Q: The target is a DNA primase from Bacillota, and the binder is a 64-residue minibinder.

Target: MGLFDDVKQNVTVRQAAEMYGLKPNRSGLIRCIFHNDKSPSMKVDRRYYCFGCGCTGDAIDFTAQLFGLGLRDAAMKLADDFGINYSARGRDSLESRRNILVRKPEPTPEEQWEKEYMRCLKAYLDYRIMLLEWKEKYRPKTRTEEWNDRFTTALRELVIVNYYLDTLLFGEPADKETIVREKREEIENIERKCKRYFNERGKRFDKENDSYGEPGGLSGNQRNPEYDGKRDSQKFNGELCDRIKKRSAVSR

Starting design: MTLKELFRYLRSVKNELMFTIGFQLFDFYLRKIGKTPENVTDEEVEAFKKWFEDFRKKFPFRSN

The predicted pose of the binder on its target:
Amino acid sequence: MGLFDDVKQNVTVRQAAEMYGLKPNRSGLIRCIFHNDKSPSMKVDRRYYCFGCGCTGDAIDFTAQLFGLGLRDAAMKLADDFGINYSARGRDSLESRRNILVRKPEPTPEEQWEKEYMRCLKAYLDYRIMLLEWKEKYRPKTRTEEWNDRFTTALRELVIVNYYLDTLLFGEPADKETIVREKREEIENIERKCKRYFNERGKRFDKENDSYGEPGGLSGNQRNPEYDGKRDSQKFNGELCDRIKKRSAVSR
Amino acid sequence: MTLKELFRYLRSVKNELMFTIGFQLFDFYLRKIGKTPENVTDEEVEAFKKWFEDFRKKFPFRSN
């Protein structure tokens, strides 16, 4: 007769969803709250089940995820919101339940916004670097040479990218929000293009530098094709720092 | 603050995301103000560092 049992018996996931403004459609589906769902894929009955990610649970699990609460706080919220009386006994019940479901709190809406903003900003910063490299690498060598598509793309896209970066860094909050929201699909494409380009470039560097071998390195290095993100970031930043120094030397 | 001191500062940033974008942000800043590493002043470098510290405060560590 503890808090969790009383709430579990008296509150369905459908009831919790409706209480908190997540109205199921005619098929009993809502957008999943556990993954980035573009269409309703979570069935809500007594329990929930997502056909997209396979997550499942009861109203306590659902409320805990929805509000970023621990299981006890979620059960207390449901009890209060649904008018369920419970005894304030049994911390043992909470501990036993904790071992069944370990879930990280969902980010708040503000934290979600900050993640999306930083993703967008990083994507355009990386794209700017790629385009600057294309502009230099694919520059026509003669005035009669047909222009490479990468060179013409870099000339056009750098203007647009610089405008977006200026807005993201120094613009009004509403204008920042507009870019982040409206460019979500473009960001995904940019991320793929940059990942492909920088991975290809990284392989080229590895080939040119492998002649020395690593200190104590005995293996014919079959590096993981999915480069360590931290190593790639440090290598990339070092190259950018060197590019900044080289610009200084060229301004004669 | 000198440019060498800024680069040391940026390399020392522990947050992985802020480390990754720090040099990119400085490069964009230089373009925006019409400067190069050779002609940027110590005052302009200091202004960037102060701006970057404020920017970092808006995005606390979310790491691992």

How does this design sit?

A: All structures and binding outcomes here are computed, not measured. The binder's second helix lays I21, Q24 and L25 against target L125, F23 against target L240, and F28 against target L165 and L169. Binder F55, in the third helix, and F59, in the following loop, cover target Y117 and M118.

Q: Do the mutations F55L and K58E make it a better binder?

A: No, a worse one by prediction, so the start remains the reference. F55 rests against target Y117, M118 and L121, whereas the smaller leucine only grazes Y117, and the binder shifts. Position 58 hardly reaches target E114 either way. Lost hydrophobic contact is a plausible cause, though the charge reversal may contribute.

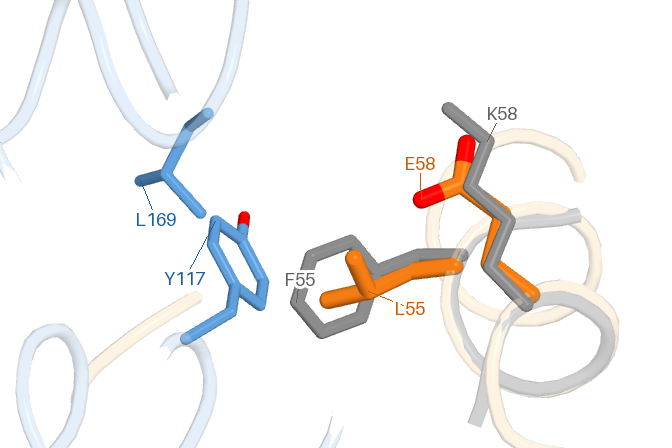
F55L and K58E near target Y117 and L169, with old side chains gray, new ones orange and target residues blue. In every panel, a dashed line is a polar contact in that particular model; a bond that most other predictions lack is treated as absent in the text.

Q: Briefly: F23V with F55Y, and binding?

A: The pair impairs predicted binding and is dropped. Valine loses F23's hold on target N237, L240 and C241. Tyrosine hydrogen-bonds to target Y117 and reaches L169, but leaves M118 and L121 as the binder moves. Either mutation could be responsible.

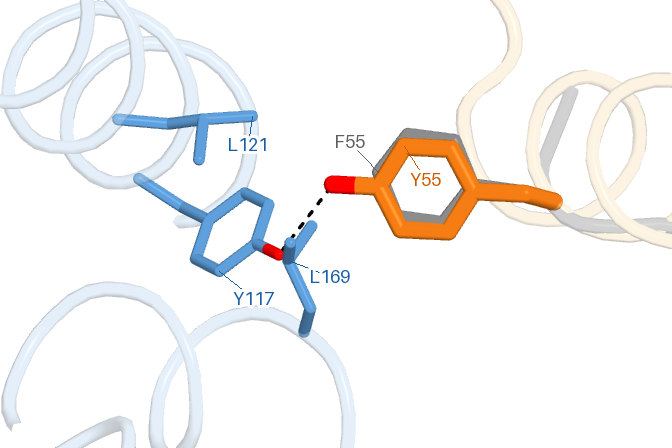
F55Y beside target Y117, L121 and L169.

Q: Does R62F give better affinity than the reference has?

A: Yes, better predicted affinity, making this candidate the reference. The loop arginine only brushes target E111 and E114, while phenylalanine settles against E114, K115 and M118. Its ring probably suits the methionine and the carbon stems of the charged residues.

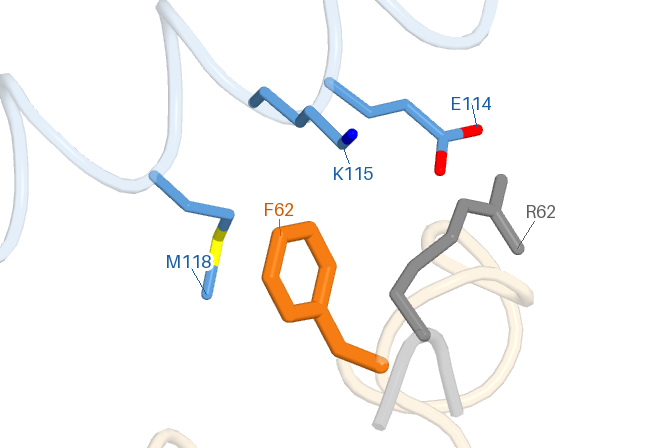
R62F beside target E114, K115 and M118.

Q: Is F23S with F28L affinity-enhancing, affinity-reducing or affinity-neutral?

A: Strongly affinity-reducing in the model, so neither is kept. Serine hydrogen-bonds to target N237 but gives up L240 and C241. Leucine retains F28's neighbours except target D166, and the binder repositions. Removing both rings may leave the second helix poorly supported.

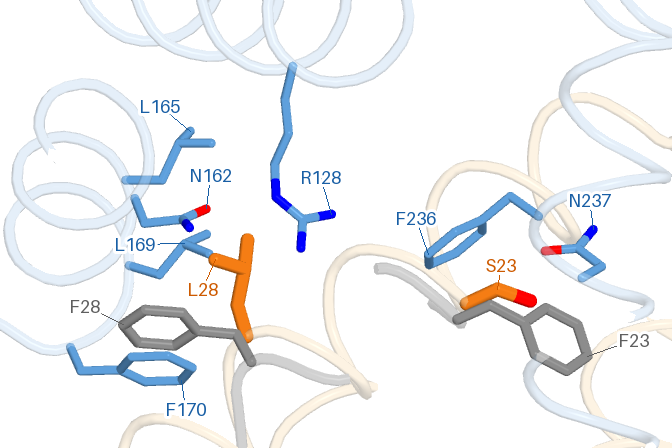
F23S and F28L with target R128, L165, L169 and N237.

Q: How does the candidate with R31D and F61K bind compared with the reference?

A: It is predicted to bind more tightly, and becomes the reference. On the second helix, D31 trades arginine's contact with target N162 for salt bridges to R128 and R247. In the loop, K61 leaves target E114 and forms a salt bridge with E111. Both complement the target's charges, so neither earns sole credit.

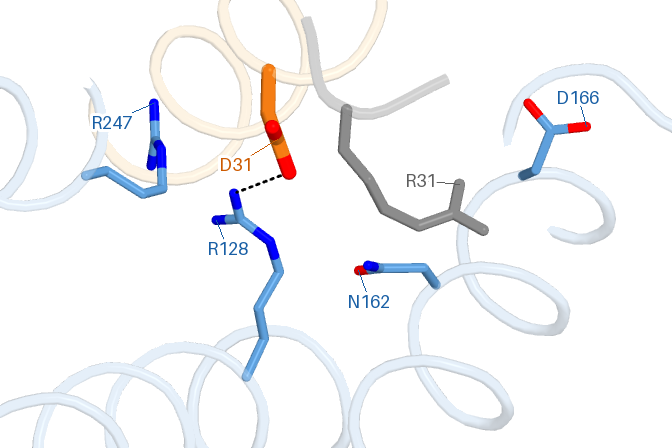
R31D among target R128, N162, D166 and R247.

Q: What happens to binding if we go with F59H?

A: Predicted binding is roughly unchanged, and F59 stays. Histidine still lies against target Y117 and M118 and hydrogen-bonds to E114, so a more polar ring seems tolerable here.

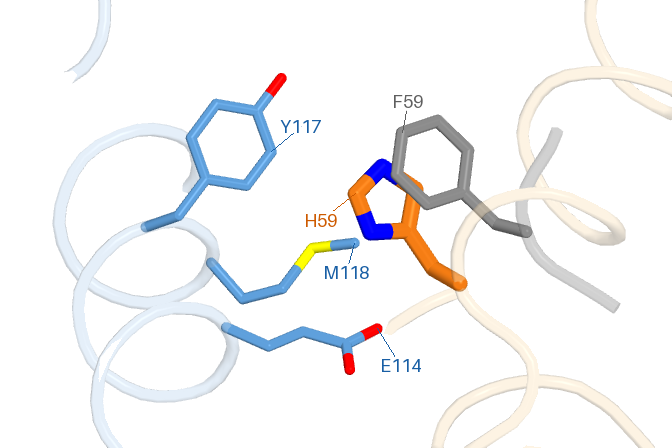
F59H beside target E114, Y117 and M118.

Q: Do F19R and K61F make a better binder?

A: Yes, the prediction says they do, and both carry forward. The restored F61 gives up the salt bridge but lies against target E111 and E114, with a backbone hydrogen bond to E114. On the second helix, R19 loses phenylalanine's contact with target S233 and only skims N237, while binder T20 gains target F236 and a hydrogen bond to N237. The benefit could come from either site.

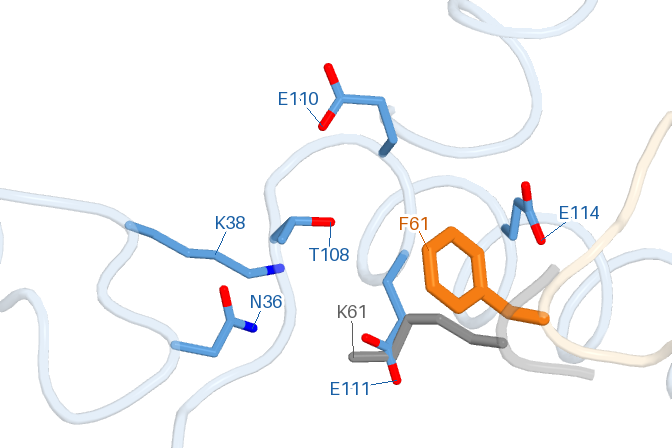
K61F near target E110, E111 and E114.

Q: In brief, what do F23V and F28Y do to binding?

A: They have little predicted effect, so the reference stands. Valine again loses F23's contacts, and the binder shifts. Tyrosine keeps F28's neighbours and adds hydrogen bonds to target D166 and the backbone of N162. Whether these offset a loss is unclear from this pair.

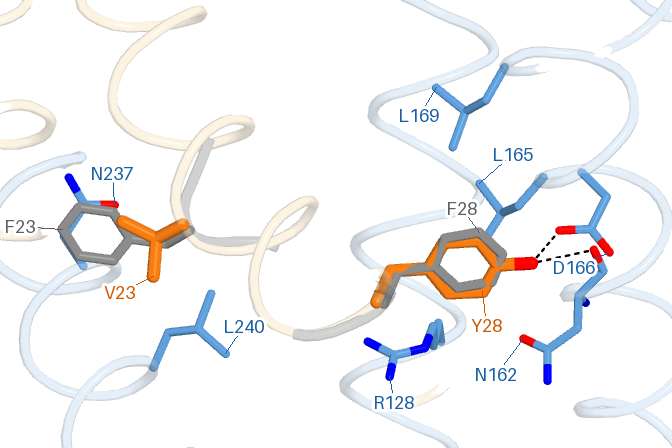
F23V and F28Y with target N162, D166, N237 and L240.

Q: Do F28Y and F61S give better affinity than the reference has?

A: No, about equal computed affinity, and neither is adopted. Y28 makes the same hydrogen bonds. Serine loses target E111 but keeps the backbone hydrogen bond to E114 and adds another, suggesting that position 61 can manage without a ring.

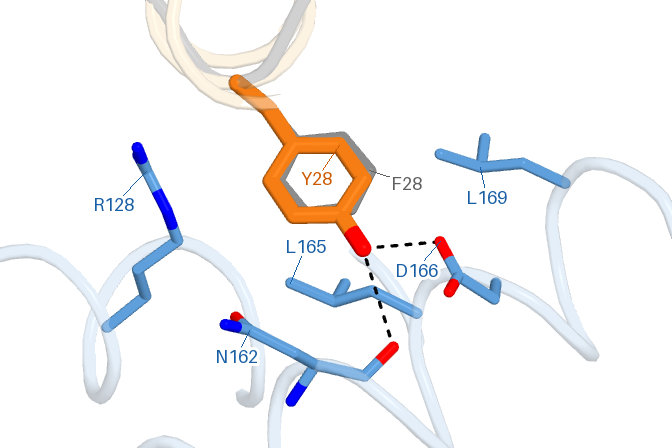
F28Y among target R128, N162, L165, D166 and L169.

Q: How would you categorise F28Y alone?

A: Affinity-neutral in the model, so F28 stays. The hydroxyl again bonds to target N162 and D166, perhaps only repaying the cost of leaving water. This suggests that F23V and F61S are each roughly neutral alongside it.

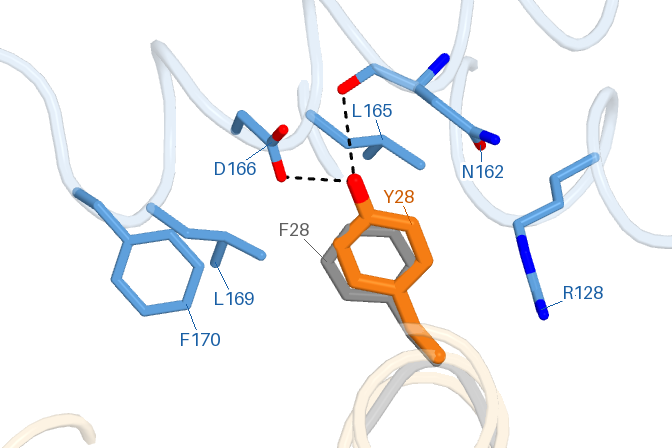
F28Y with target N162, D166, L169 and F170.

Q: How does the candidate with T20I and F23Y compare?

A: It is expected to bind much as the reference does, and is set aside. Isoleucine keeps target F236 and swaps the hydrogen bond to N237 for contact with K122. Tyrosine holds target N237 and L240 but loses C241. Gains and losses may cancel.

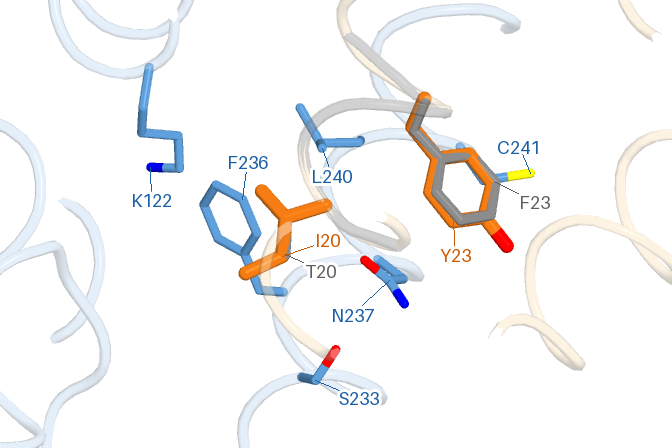
T20I and F23Y with target K122, F236, N237, L240 and C241.

Q: What happens if we go with L25V and D27P?

A: Very little to predicted binding, and the reference holds. Valine still meets target L125 and L169. Proline forfeits D27's salt bridges to target R128 and R247 and touches L240 as the binder moves. Since proline also tends to disrupt helices, the contacts don't explain this tolerance.

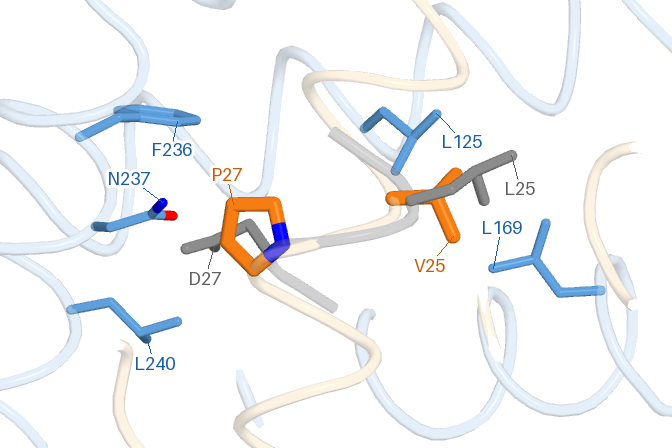
L25V and D27P near target L125, L169 and L240.

Q: Do Q24F and L30E make this a better binder?

A: No, a worse one in the prediction, so both are dropped. Phenylalanine gains target I129 but loses L240 and the hydrogen bond to D126. Further along the helix, E30 loses leucine's faint contact with target I244 and R247. The binder shifts, and F7, in its first helix, leaves target C241, I244 and K245. The ring may be too bulky, but its effect isn't isolated.

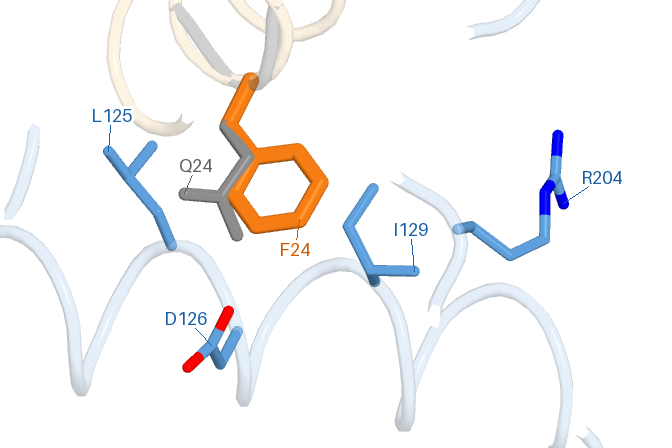
Q24F beside target L125, D126 and I129.

Q: Briefly: Q24L and binding?

A: No real predicted effect, so Q24 stays. Leucine also loses the bond to target D126, but nestles among L125, I129, F236 and L240. Hydrophobic contact can apparently replace that hydrogen bond.

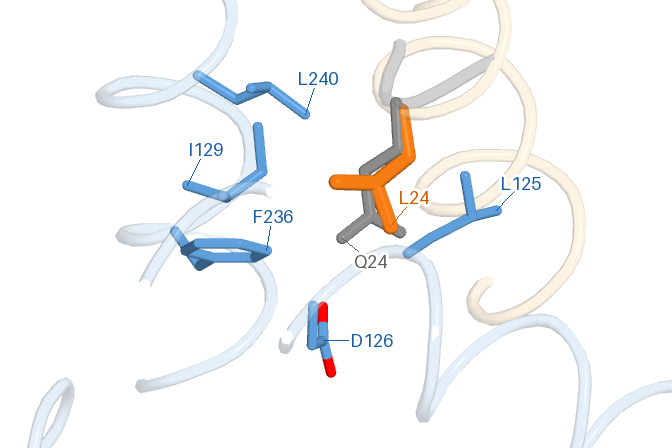
Q24L among target L125, D126, I129, F236 and L240.

Q: Do L30V and F61Y give better affinity than the reference has?

A: No, about equal modelled affinity, leaving the reference in place. The binder shifts, and valine makes no lasting contact where leucine makes little anyway. Tyrosine loses target E111 but preserves the backbone hydrogen bond to E114, which may be enough.

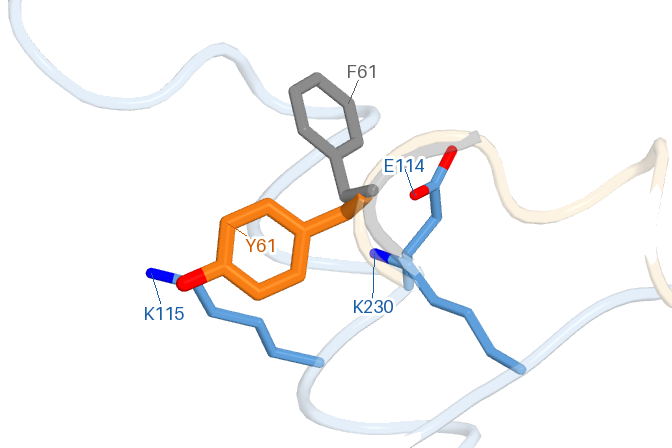
F61Y near target E114, K115 and K230.

Q: Which candidate is best overall?

A: The one carrying F19R, R31D and R62F, with position 61 back to phenylalanine. Its predicted binding is far better than the start's, and its interface is modelled with confidence.

Its sequence: MTLKELFRYLRSVKNELMRTIGFQLFDFYLDKIGKTPENVTDEEVEAFKKWFEDFRKKFPFFSN

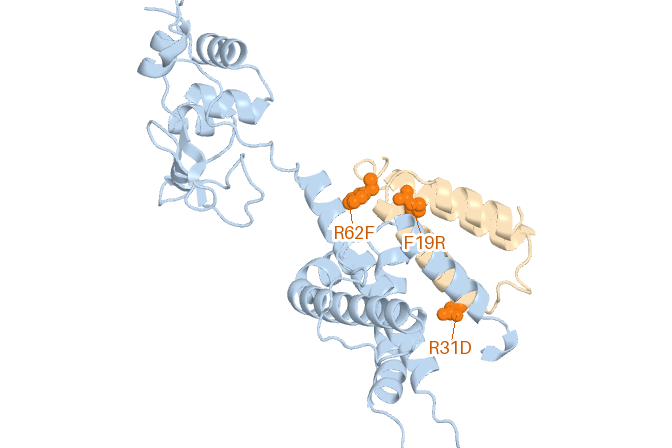
The whole complex, target pale blue and binder pale orange, with F19R, R31D and R62F as orange spheres.

Q: What does this target want from a binder?

A: The predictions favor a largely hydrophobic second helix, with binder I21 and L25 on target L125, glutamine or leucine at 24, and phenylalanine or tyrosine at 28 against target L165 and L169. They also favor rings at binder 55, 59 and 62 around target M118, with F62 the only gain traced to a single mutation. Aspartate at binder 31, facing target R128 and R247, and arginine at 19 each belong to a favored pair, while position 61 accepts several side chains.

They disfavor shrinking binder 23 and 28 together, although valine at 23 is tolerated alongside Y28. Replacing F55 and combining Q24F with L30E also look best avoided, though that evidence comes from paired mutations. Extra hydrogen bonds alone, as with Y28 or H59, bring no predicted gain.